# Swapping side chains on a minibinder for a Streptomyces PqqD family protein

The starting design was a helical minibinder of 92 residues, set against a PqqD family protein from Streptomyces.

Target sequence: MRRAFRKRRRKGTRDDVNIVIEAGVTAGIAEDGALTLLSPQGAPHFYAPEASAMWIALRQHGGDVRAAAAVLGSAWNADVSAVHRLLHGQVADWQRAGLVKASPEPAHAS

Starting binder: SELVREFARELKRRFESEDLDLEEAFNEFLEYLKRAKSLEEQSEIQKVFGEFLKEVAREYGEESEEYKDVLERFLRVQSYNWLRQQRAELQQ

The predicted pose of the binder on its target:
């Protein structure tokens, strides 16, 4: 009963954000799941385990926020829209820290 | 499974009560996880609680600090489980 509305969605669907990791950033995940990101200048940033999951999911999907949110929604048994909002907030924090940057198009080669 | 159906019934009762307490619901989630005897039962309990939180969000919104706290704690549990799987795969 789902239907064939894929073609019937609004034309010009909203683009999602694609995230690129800043050159020189390194990541470590502790045994307890905590994430440590080191900026290119060596400044450490510490995050809870859910940030580790977001970091890995973004890496696995080439920085595609929507795809990462879908994977995390499944892994977390959580509403994908809510996950997308959490992911967007986390990415904004990482951007402010100089750890990632937004791109309007998917990364192809890197 | 009988355990999963019992948990789902308990959450439905809480959702329909006049004084829904999300922290108590989360604590029950943790107790049912301890009682689960298989990975399949654990997965079903996690799914049931996830659906419960979706219903809470639909009915009451996502703005309360109680909801945000319980969601964060739930996602931390889910993240722990997922990261252990990912860590094993990354070590090869």
């Amino acid at each position: 009963m789902r239907r064939a509305f894929r073609k019937r969605r609004r034309k010009g669907t909203r683009d999602d954000v694609n995230i690129v990791i800043e050159a020189g950033v390194t990541a470590g995940i502790a045994e307890d799941g905590a994430l440590t990101l080191l900026s290119p200048q060596g400044a450490p940033h510490f995050y809870a385990p859910e940030a580790s999951a977001m970091w890995i999911a973004l890496r696995q999907h080439g920085g595609d926020v929507r795809a990462a949110a879908a994977v995390l929604g499944s892994a977390w048994n959580a509403d994908v829209s809510a996950v997308h909002r959490l992911l967007h907030g986390q990415v904004a924090d990482w951007q402010r820290a100089g750890l990632v940057k937004a791109s309007p198009e998917p990364a192809h080669a890197s | 499974s009988e355990l999963v159906r019992e948990f789902a019934r308990e959450l439905k009762r809480r959702f329909e009560s006049e004084d829904l307490d999300l922290e108590e619901a989360f604590n029950e989630f943790l107790e049912y996880l301890k009682r689960a005897k298989s990975l399949e039962e654990q997965s079903e309990i996690q799914k049931v609680f996830g659906e419960f939180l979706k219903e809470v969000a639909r009915e009451y919104g996502e703005e309360s600090e109680e909801y945000k706290d319980v969601l964060e704690r739930f996602l931390r549990v889910q993240s722990y489980n997922w990261l252990r799987q990912q860590r094993a795969e990354l070590q090869q």

The binder made most of its contacts through helix 4. Its L75, Q78 and S79 gathered around target W76, while W82 and L83 lay across the target helix that carries P49, A53 and I56. Binder R76 formed a salt bridge with target E50, and Q86 and R87 added hydrogen bonds. From helix 3, K54 reached target A78.

All structures and outcomes here were predicted by a model, and none was tested experimentally. Each mutant was built from, and compared with, the best design so far, called the template. Swaps always refer to binder residues.

## K47→R + R76→N

K47 only grazed target N77, whereas R76 rested against target P49 and E50, pairing with the latter's charge.

Predicted affinity was far lower, and the mutant could not be placed reliably on the target. Short, neutral asparagine cannot form that salt bridge, a likelier cause than the conservative swap at 47.

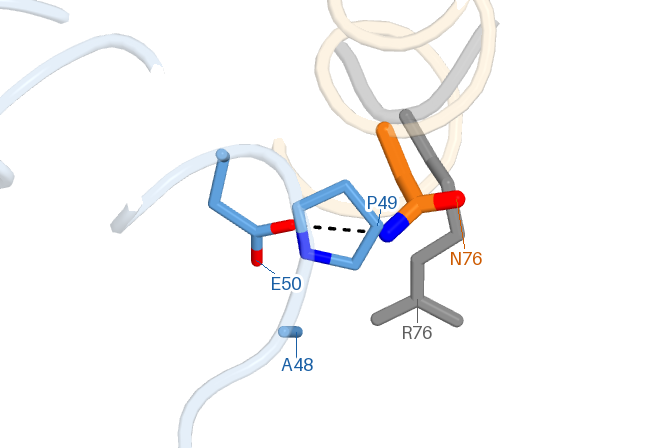
R76→N near target A48, P49 and E50, with the old side chain gray, the new one orange and target residues blue. Here and below, any dashes link polar atoms that lie close in one sampled model; only those that persist from model to model count as bonds in the text.

## S79→Y + W82→F

S79 sat against target P49 and E50 and hydrogen-bonded to target W76. W82 covered target A53, I56 and A75.

The modelled interface deteriorated badly, leaving no trustworthy binding position. Tyrosine may be too bulky for serine's niche, and phenylalanine offers less surface than tryptophan.

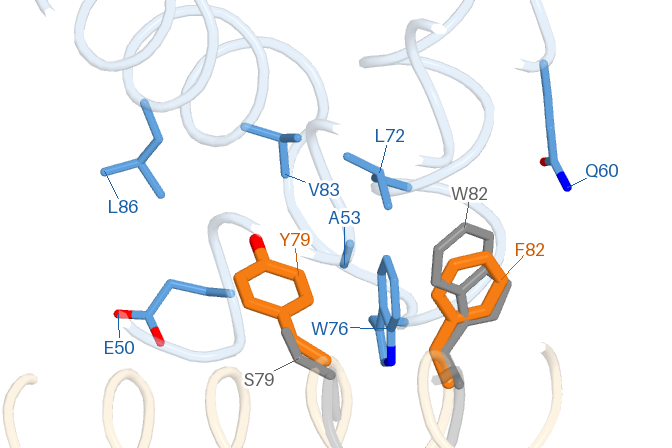
S79→Y and W82→F among target residues including E50, A53 and W76.

## R14→M + Q42→I + F74→Y

Neither R14 nor Q42 touched the target consistently, and F74 just brushed target W76 and N77.

This mutant came out far behind in the prediction, with its placement uncertain. The contacts do not explain why, though the swaps away from the interface might have disturbed the binder's own fold.

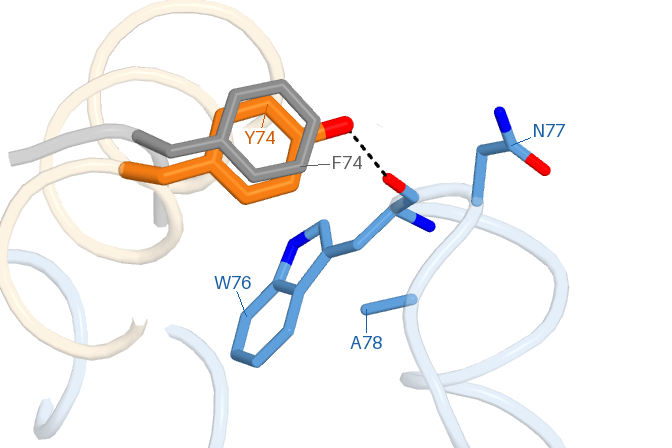
F74→Y beside target W76, N77 and A78.

## E62→Q + S79→G

E62, in a binder loop, formed a salt bridge with target R85 but also lay near the like-charged target D79. S79 supplied its hydrogen bond to target W76.

Predicted affinity fell steeply, and no dependable arrangement emerged. Both the salt bridge and the serine hydroxyl were removed, and glycine tends to loosen helices, so several causes are plausible.

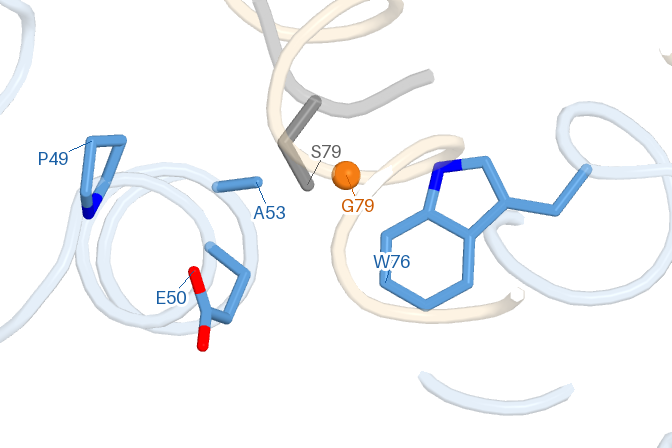
S79→G near target P49, E50, A53 and W76.

## F74→Y + L75→I + L83→I

F74 lay at the edge of target W76 and N77, L75 leaned on target W76, and L83 met target G33, P49 and S52.

The modelled interface improved, and this mutant became the template. Y74 and I75 kept their predecessors' contacts, while I83 traded target G33 for I56. Elsewhere, K54 gained a hydrogen bond to target N77, W82 reached target V71 and R87 settled against target I29. The E62 salt bridge and Q78's hydrogen bond were lost. Branched isoleucine may fit this nonpolar surface more snugly, though no single swap can take the credit.

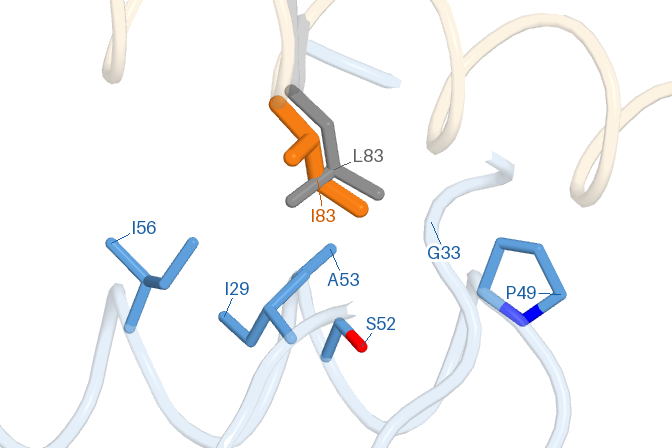
L83→I among target residues including G33, P49, S52 and I56.

## I75→A + R76→V + Q86→R

I75 rested on target W76, R76 paired with target E50, and Q86 hydrogen-bonded to target Q60.

The mutant finished far behind in the prediction and had no reliable docking position. Shrinking two neighbouring side chains probably gave up both nonpolar contact and charge pairing.

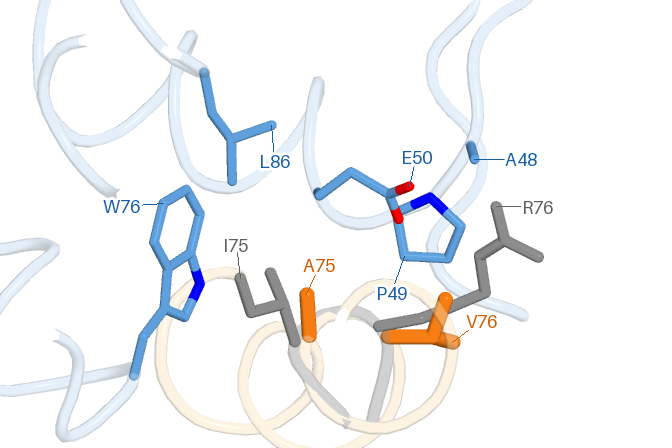
I75→A and R76→V, overlaid on the template's pose, near target P49, E50 and W76.

## Q46→A + K54→M + E72→D

Q46 had no regular partner. K54 hydrogen-bonded to target N77 and lay along N77 and A78, while E72 sat close to the like-charged target E50.

Predicted affinity was lower. A46 skimmed target N77, D72 lost touch with the target, and M54 only grazed target N77 and D79. Methionine cannot donate lysine's hydrogen bond, which may have outweighed any relief from charge repulsion.

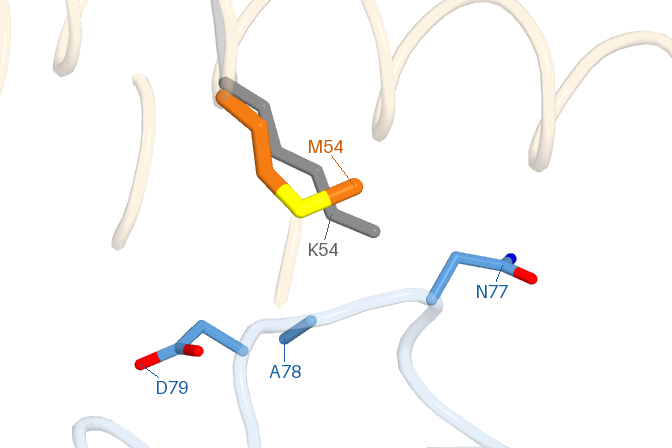
K54→M beside target N77, A78 and D79.

## K54→Y + R76→Q

K54 held the target loop at N77 and A78, and R76 bridged to target E50.

The modelled interface deteriorated sharply. Y54 found no stable partner and Q76 made only faint contact with target A48, P49 and E50, although Q86 gained target I56. Losing polar links at two separate sites likely explains the result.

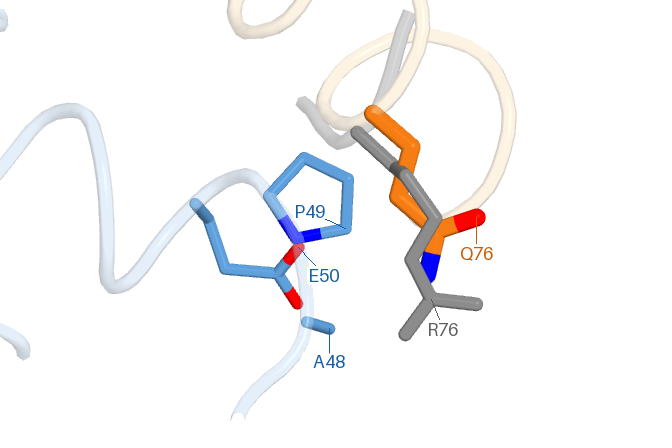
R76→Q near target A48, P49 and E50.

## I75→K + W82→I + R87→Y

I75 touched target W76, and W82 spanned target A53, I56, A57, V71 and A75. R87 hydrogen-bonded to the target backbone at I29 and A30 and formed a salt bridge with target E31.

Predicted affinity was much lower, and the model could not settle on a complex. Each swap could have hurt: lysine put charge at a nonpolar contact, isoleucine is much smaller than tryptophan, and tyrosine lacks arginine's charged tip.

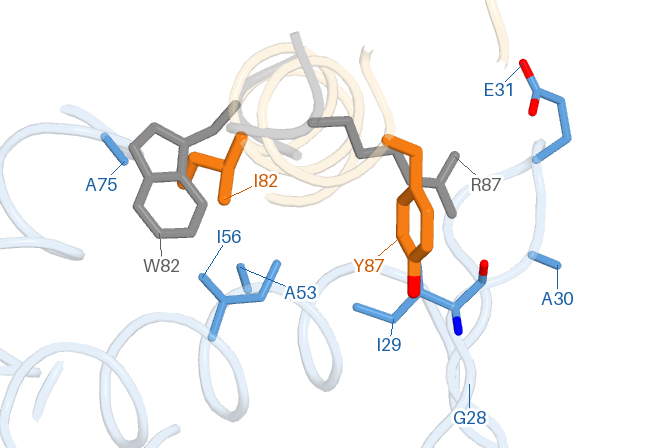
R87→Y and W82→I, overlaid on the template's pose, near target I29, A30, E31, A53 and I56.

## K54→Q + L71→F

K54 hydrogen-bonded to target N77, while L71 scarcely reached target R85.

This pair came out ahead in the prediction and was carried forward as the template. Q54 hydrogen-bonded to the backbone of target N77, F71 rested on target A78, and E62 regained its salt bridge with target R85. The ring probably filled space that leucine left open, while glutamine preserved a polar link to the loop.

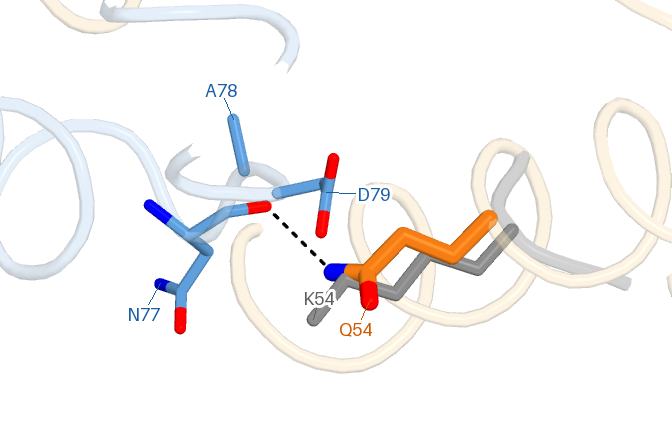
K54→Q beside target N77, A78 and D79.

## Q54→N + I75→M + I83→V

Q54 bonded to the backbone of target N77, I75 lay on target W76, and I83 met target P49 and S52.

The prediction put this mutant far behind. N54 merely brushed the loop, perhaps too short to keep the bond. M75 added target L86, and V83 left target P49 while picking up I29, A53 and I56. Q86 also reached target I56, but R87 lost its hydrogen bond to target A30. The new nonpolar contacts apparently did not compensate.

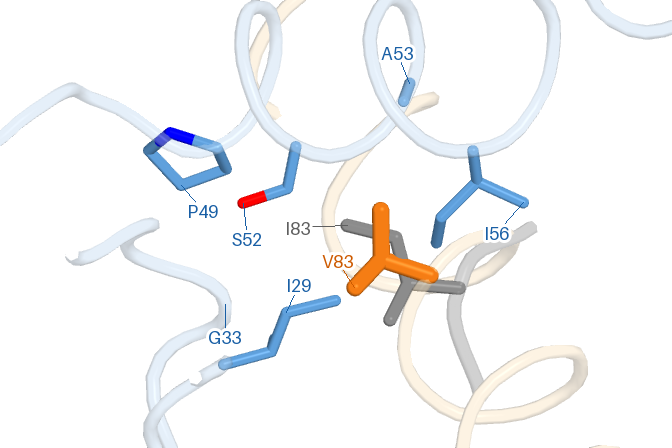
I83→V among target residues including I29, P49, S52, A53 and I56.

## G50→L + Q54→K + I83→T

G50 passed close to target N77, whose backbone Q54 held, and I83 sat against target P49 and S52.

Predicted affinity dropped heavily, with no credible placement. Lysine at 54 had been tolerated earlier, so crowding from L50 or the polar hydroxyl of T83 seems a likelier cause.

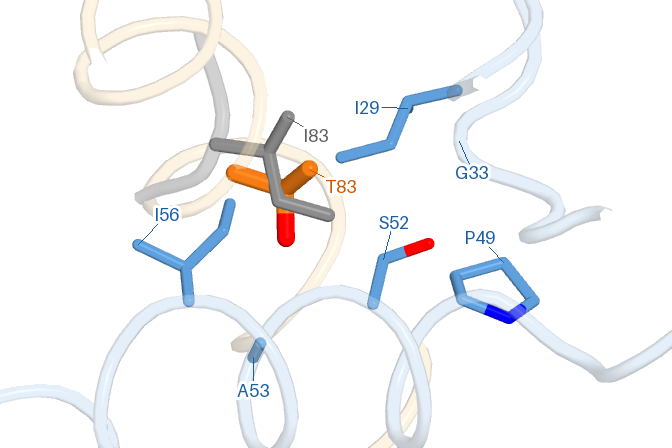
I83→T near target P49, S52, A53 and I56.

## K47→L + F71→V + R76→Q

K47 skimmed target N77, F71 covered target A78, and R76 engaged target P49 and E50.

Here the modelled interface deteriorated severely. L47 stayed marginal, V71 lost the target, and Q76 again made only glancing contact. Q78 gained a hydrogen bond to the backbone of target A75, but the salt bridges from positions 62 and 76 were gone. Losing those along with the ring probably explains the drop.

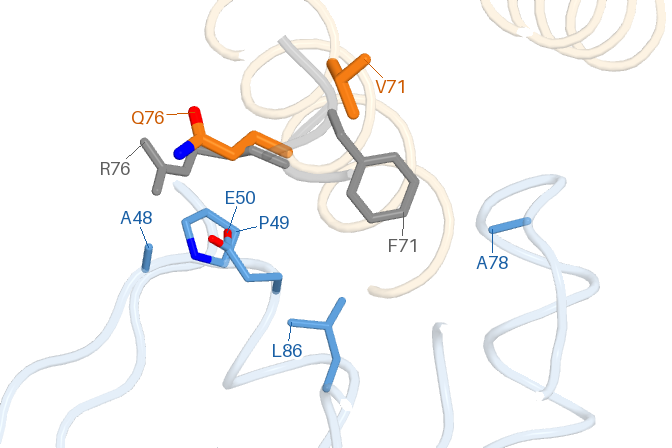
R76→Q and F71→V near target P49, E50, A78 and L86.

## Q54→R + Q86→D

Q54 hydrogen-bonded to the backbone of target N77, and Q86 to target Q60.

The mutant came out behind in the prediction. R54 kept the backbone bond, but D86 hardly reached target Q60, and R87 slipped off target I29. The shorter aspartate therefore looks the more likely culprit.

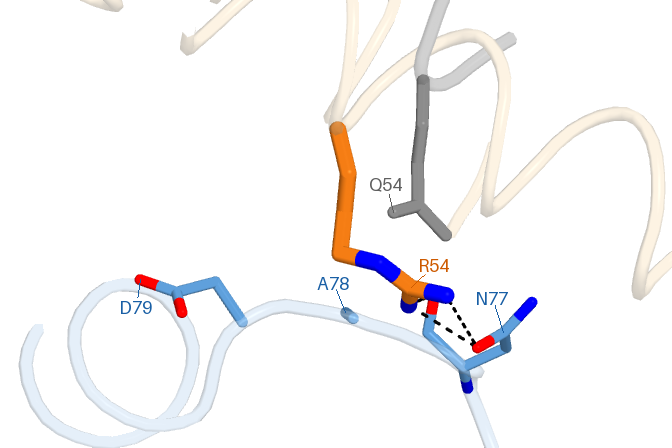
Q54→R beside target N77, A78 and D79.

## Q54→N + F71→Y + Y74→L

Q54 bonded to target N77 and F71 lay on target A78. In this template, Y74 hydrogen-bonded to the backbone of target W76.

Predicted affinity was far lower. N54 and Y71 only grazed their former partners, L74 had none, and the E62 salt bridge disappeared. All three swaps seem to have loosened the hold on the target's W76 to A78 stretch.

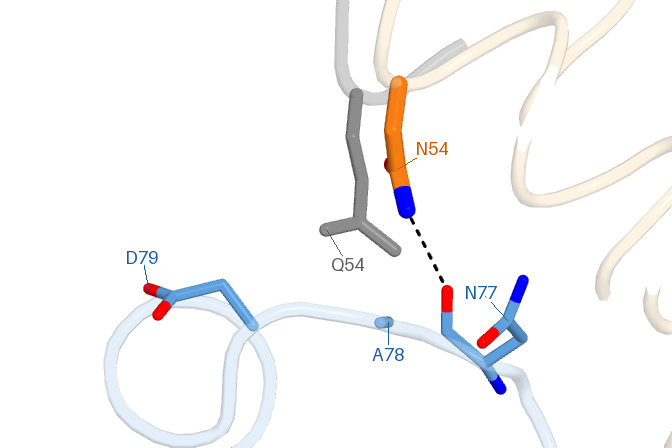
Q54→N beside target N77, A78 and D79.

## F71→L + I83→L

Both swaps restored starting residues. F71 had rested on target A78, and I83 on target P49 and S52.

The modelled interface deteriorated greatly. L71 made no lasting contact, L83 touched target G33 again, and R87 lost both its contact and its hydrogen bond with target I29. Q54 picked up target D79. The result suggests that at least one of F71 and I83 mattered to the earlier gains.

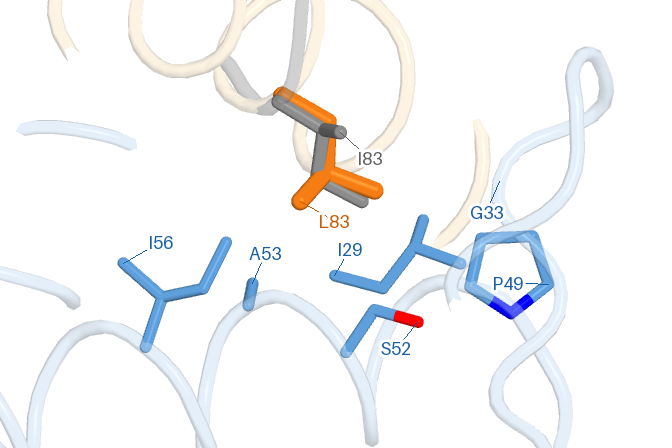
I83→L among target residues including I29, G33, P49 and S52.

## Q54→N + I83→F + Q86→M

Q54 and Q86 hydrogen-bonded to target N77 and Q60 respectively, while I83 sat against target P49 and S52.

This combination landed far behind in the prediction. N54 bonded to the backbone of target D79 instead, F83 moved to target I29 and G33, and M86 lost contact. R76 left target P49, R87 traded its bond to target I29 for one to E31, and E72 and I75 reached target L86. The bulky ring may have shifted the whole helix.

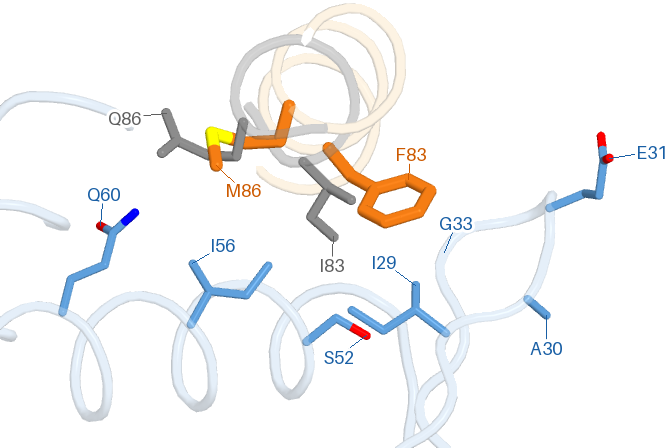
I83→F and Q86→M near target I29, G33, S52 and Q60.

## Q54→N + W82→L + Q86→S

W82 stretched across target A53, I56, A57 and A75, while the two glutamines bonded to target N77 and Q60.

Predicted affinity fell a long way. L82 kept only target A75, neither N54 nor S86 held a partner, and R87 came off target I29. All three replacements were smaller and probably could not span the gap.

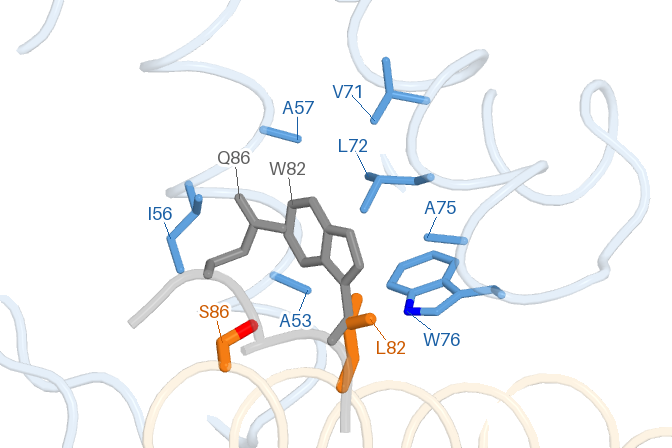
W82→L and Q86→S near target A53, I56, A57 and A75.

## E18→P + R73→E + N81→F

E18 lay in a binder loop, and R73 and N81 in helix 4. None touched the target consistently.

Predicted affinity was higher, and this mutant became the template. The new residues also had no regular target partners, so contacts do not explain the gain. An effect on the binder's own shape, such as proline stiffening the loop, is possible.

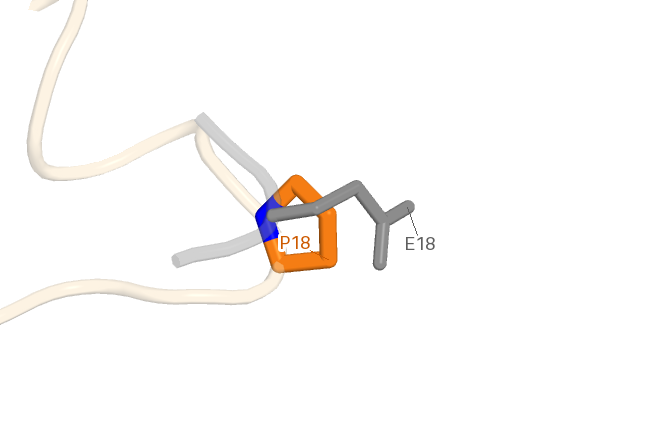
E18→P, with no target residue close enough to be drawn.

## The final design

That last mutant was the best overall, far ahead of the start in the prediction and with a confidently modelled interface. It carried E18→P + K54→Q + L71→F + R73→E + F74→Y + L75→I + N81→F + L83→I.

Final binder: SELVREFARELKRRFESPDLDLEEAFNEFLEYLKRAKSLEEQSEIQKVFGEFLQEVAREYGEESEEYKDVFEEYIRVQSYFWIRQQRAELQQ

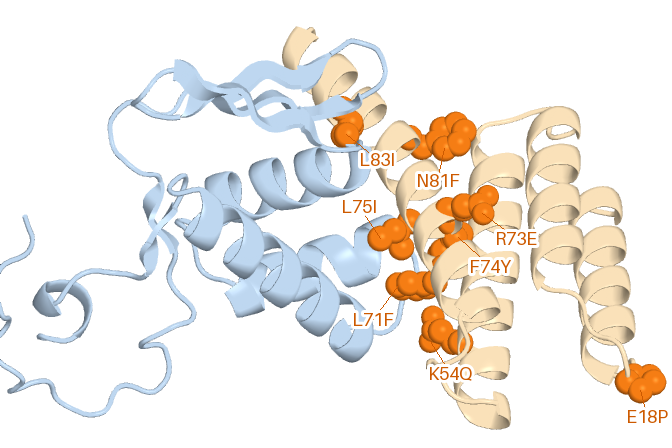
The final complex, with the target pale blue, the binder pale orange and side chains that differ from the start as orange spheres.

## What this target wants

The predictions favored a helix with a nonpolar centre: a large tryptophan at binder position 82 over target A53, I56, A57 and A75, isoleucine at 83 against target P49 and S52, and isoleucine at 75 on target W76. Small, polar S79 sat between them, hydrogen-bonded to that same target tryptophan.

Around this centre, they favored long polar side chains: R76 and E62 for salt bridges with target E50 and R85, Q86 for target Q60, and R87 for the target backbone at I29 and A30. The target's W76 to A78 stretch was best met by glutamine at 54, phenylalanine at 71 and tyrosine at 74, with its hydrogen bonds to the backbone.

Mutants fell behind in the predictions when they removed the charge at 76, shrank 82, replaced S79, I83, F71 or Q86, or put asparagine at 54. Because swaps always came in groups, these are patterns to avoid, and the cost of each alone remains uncertain.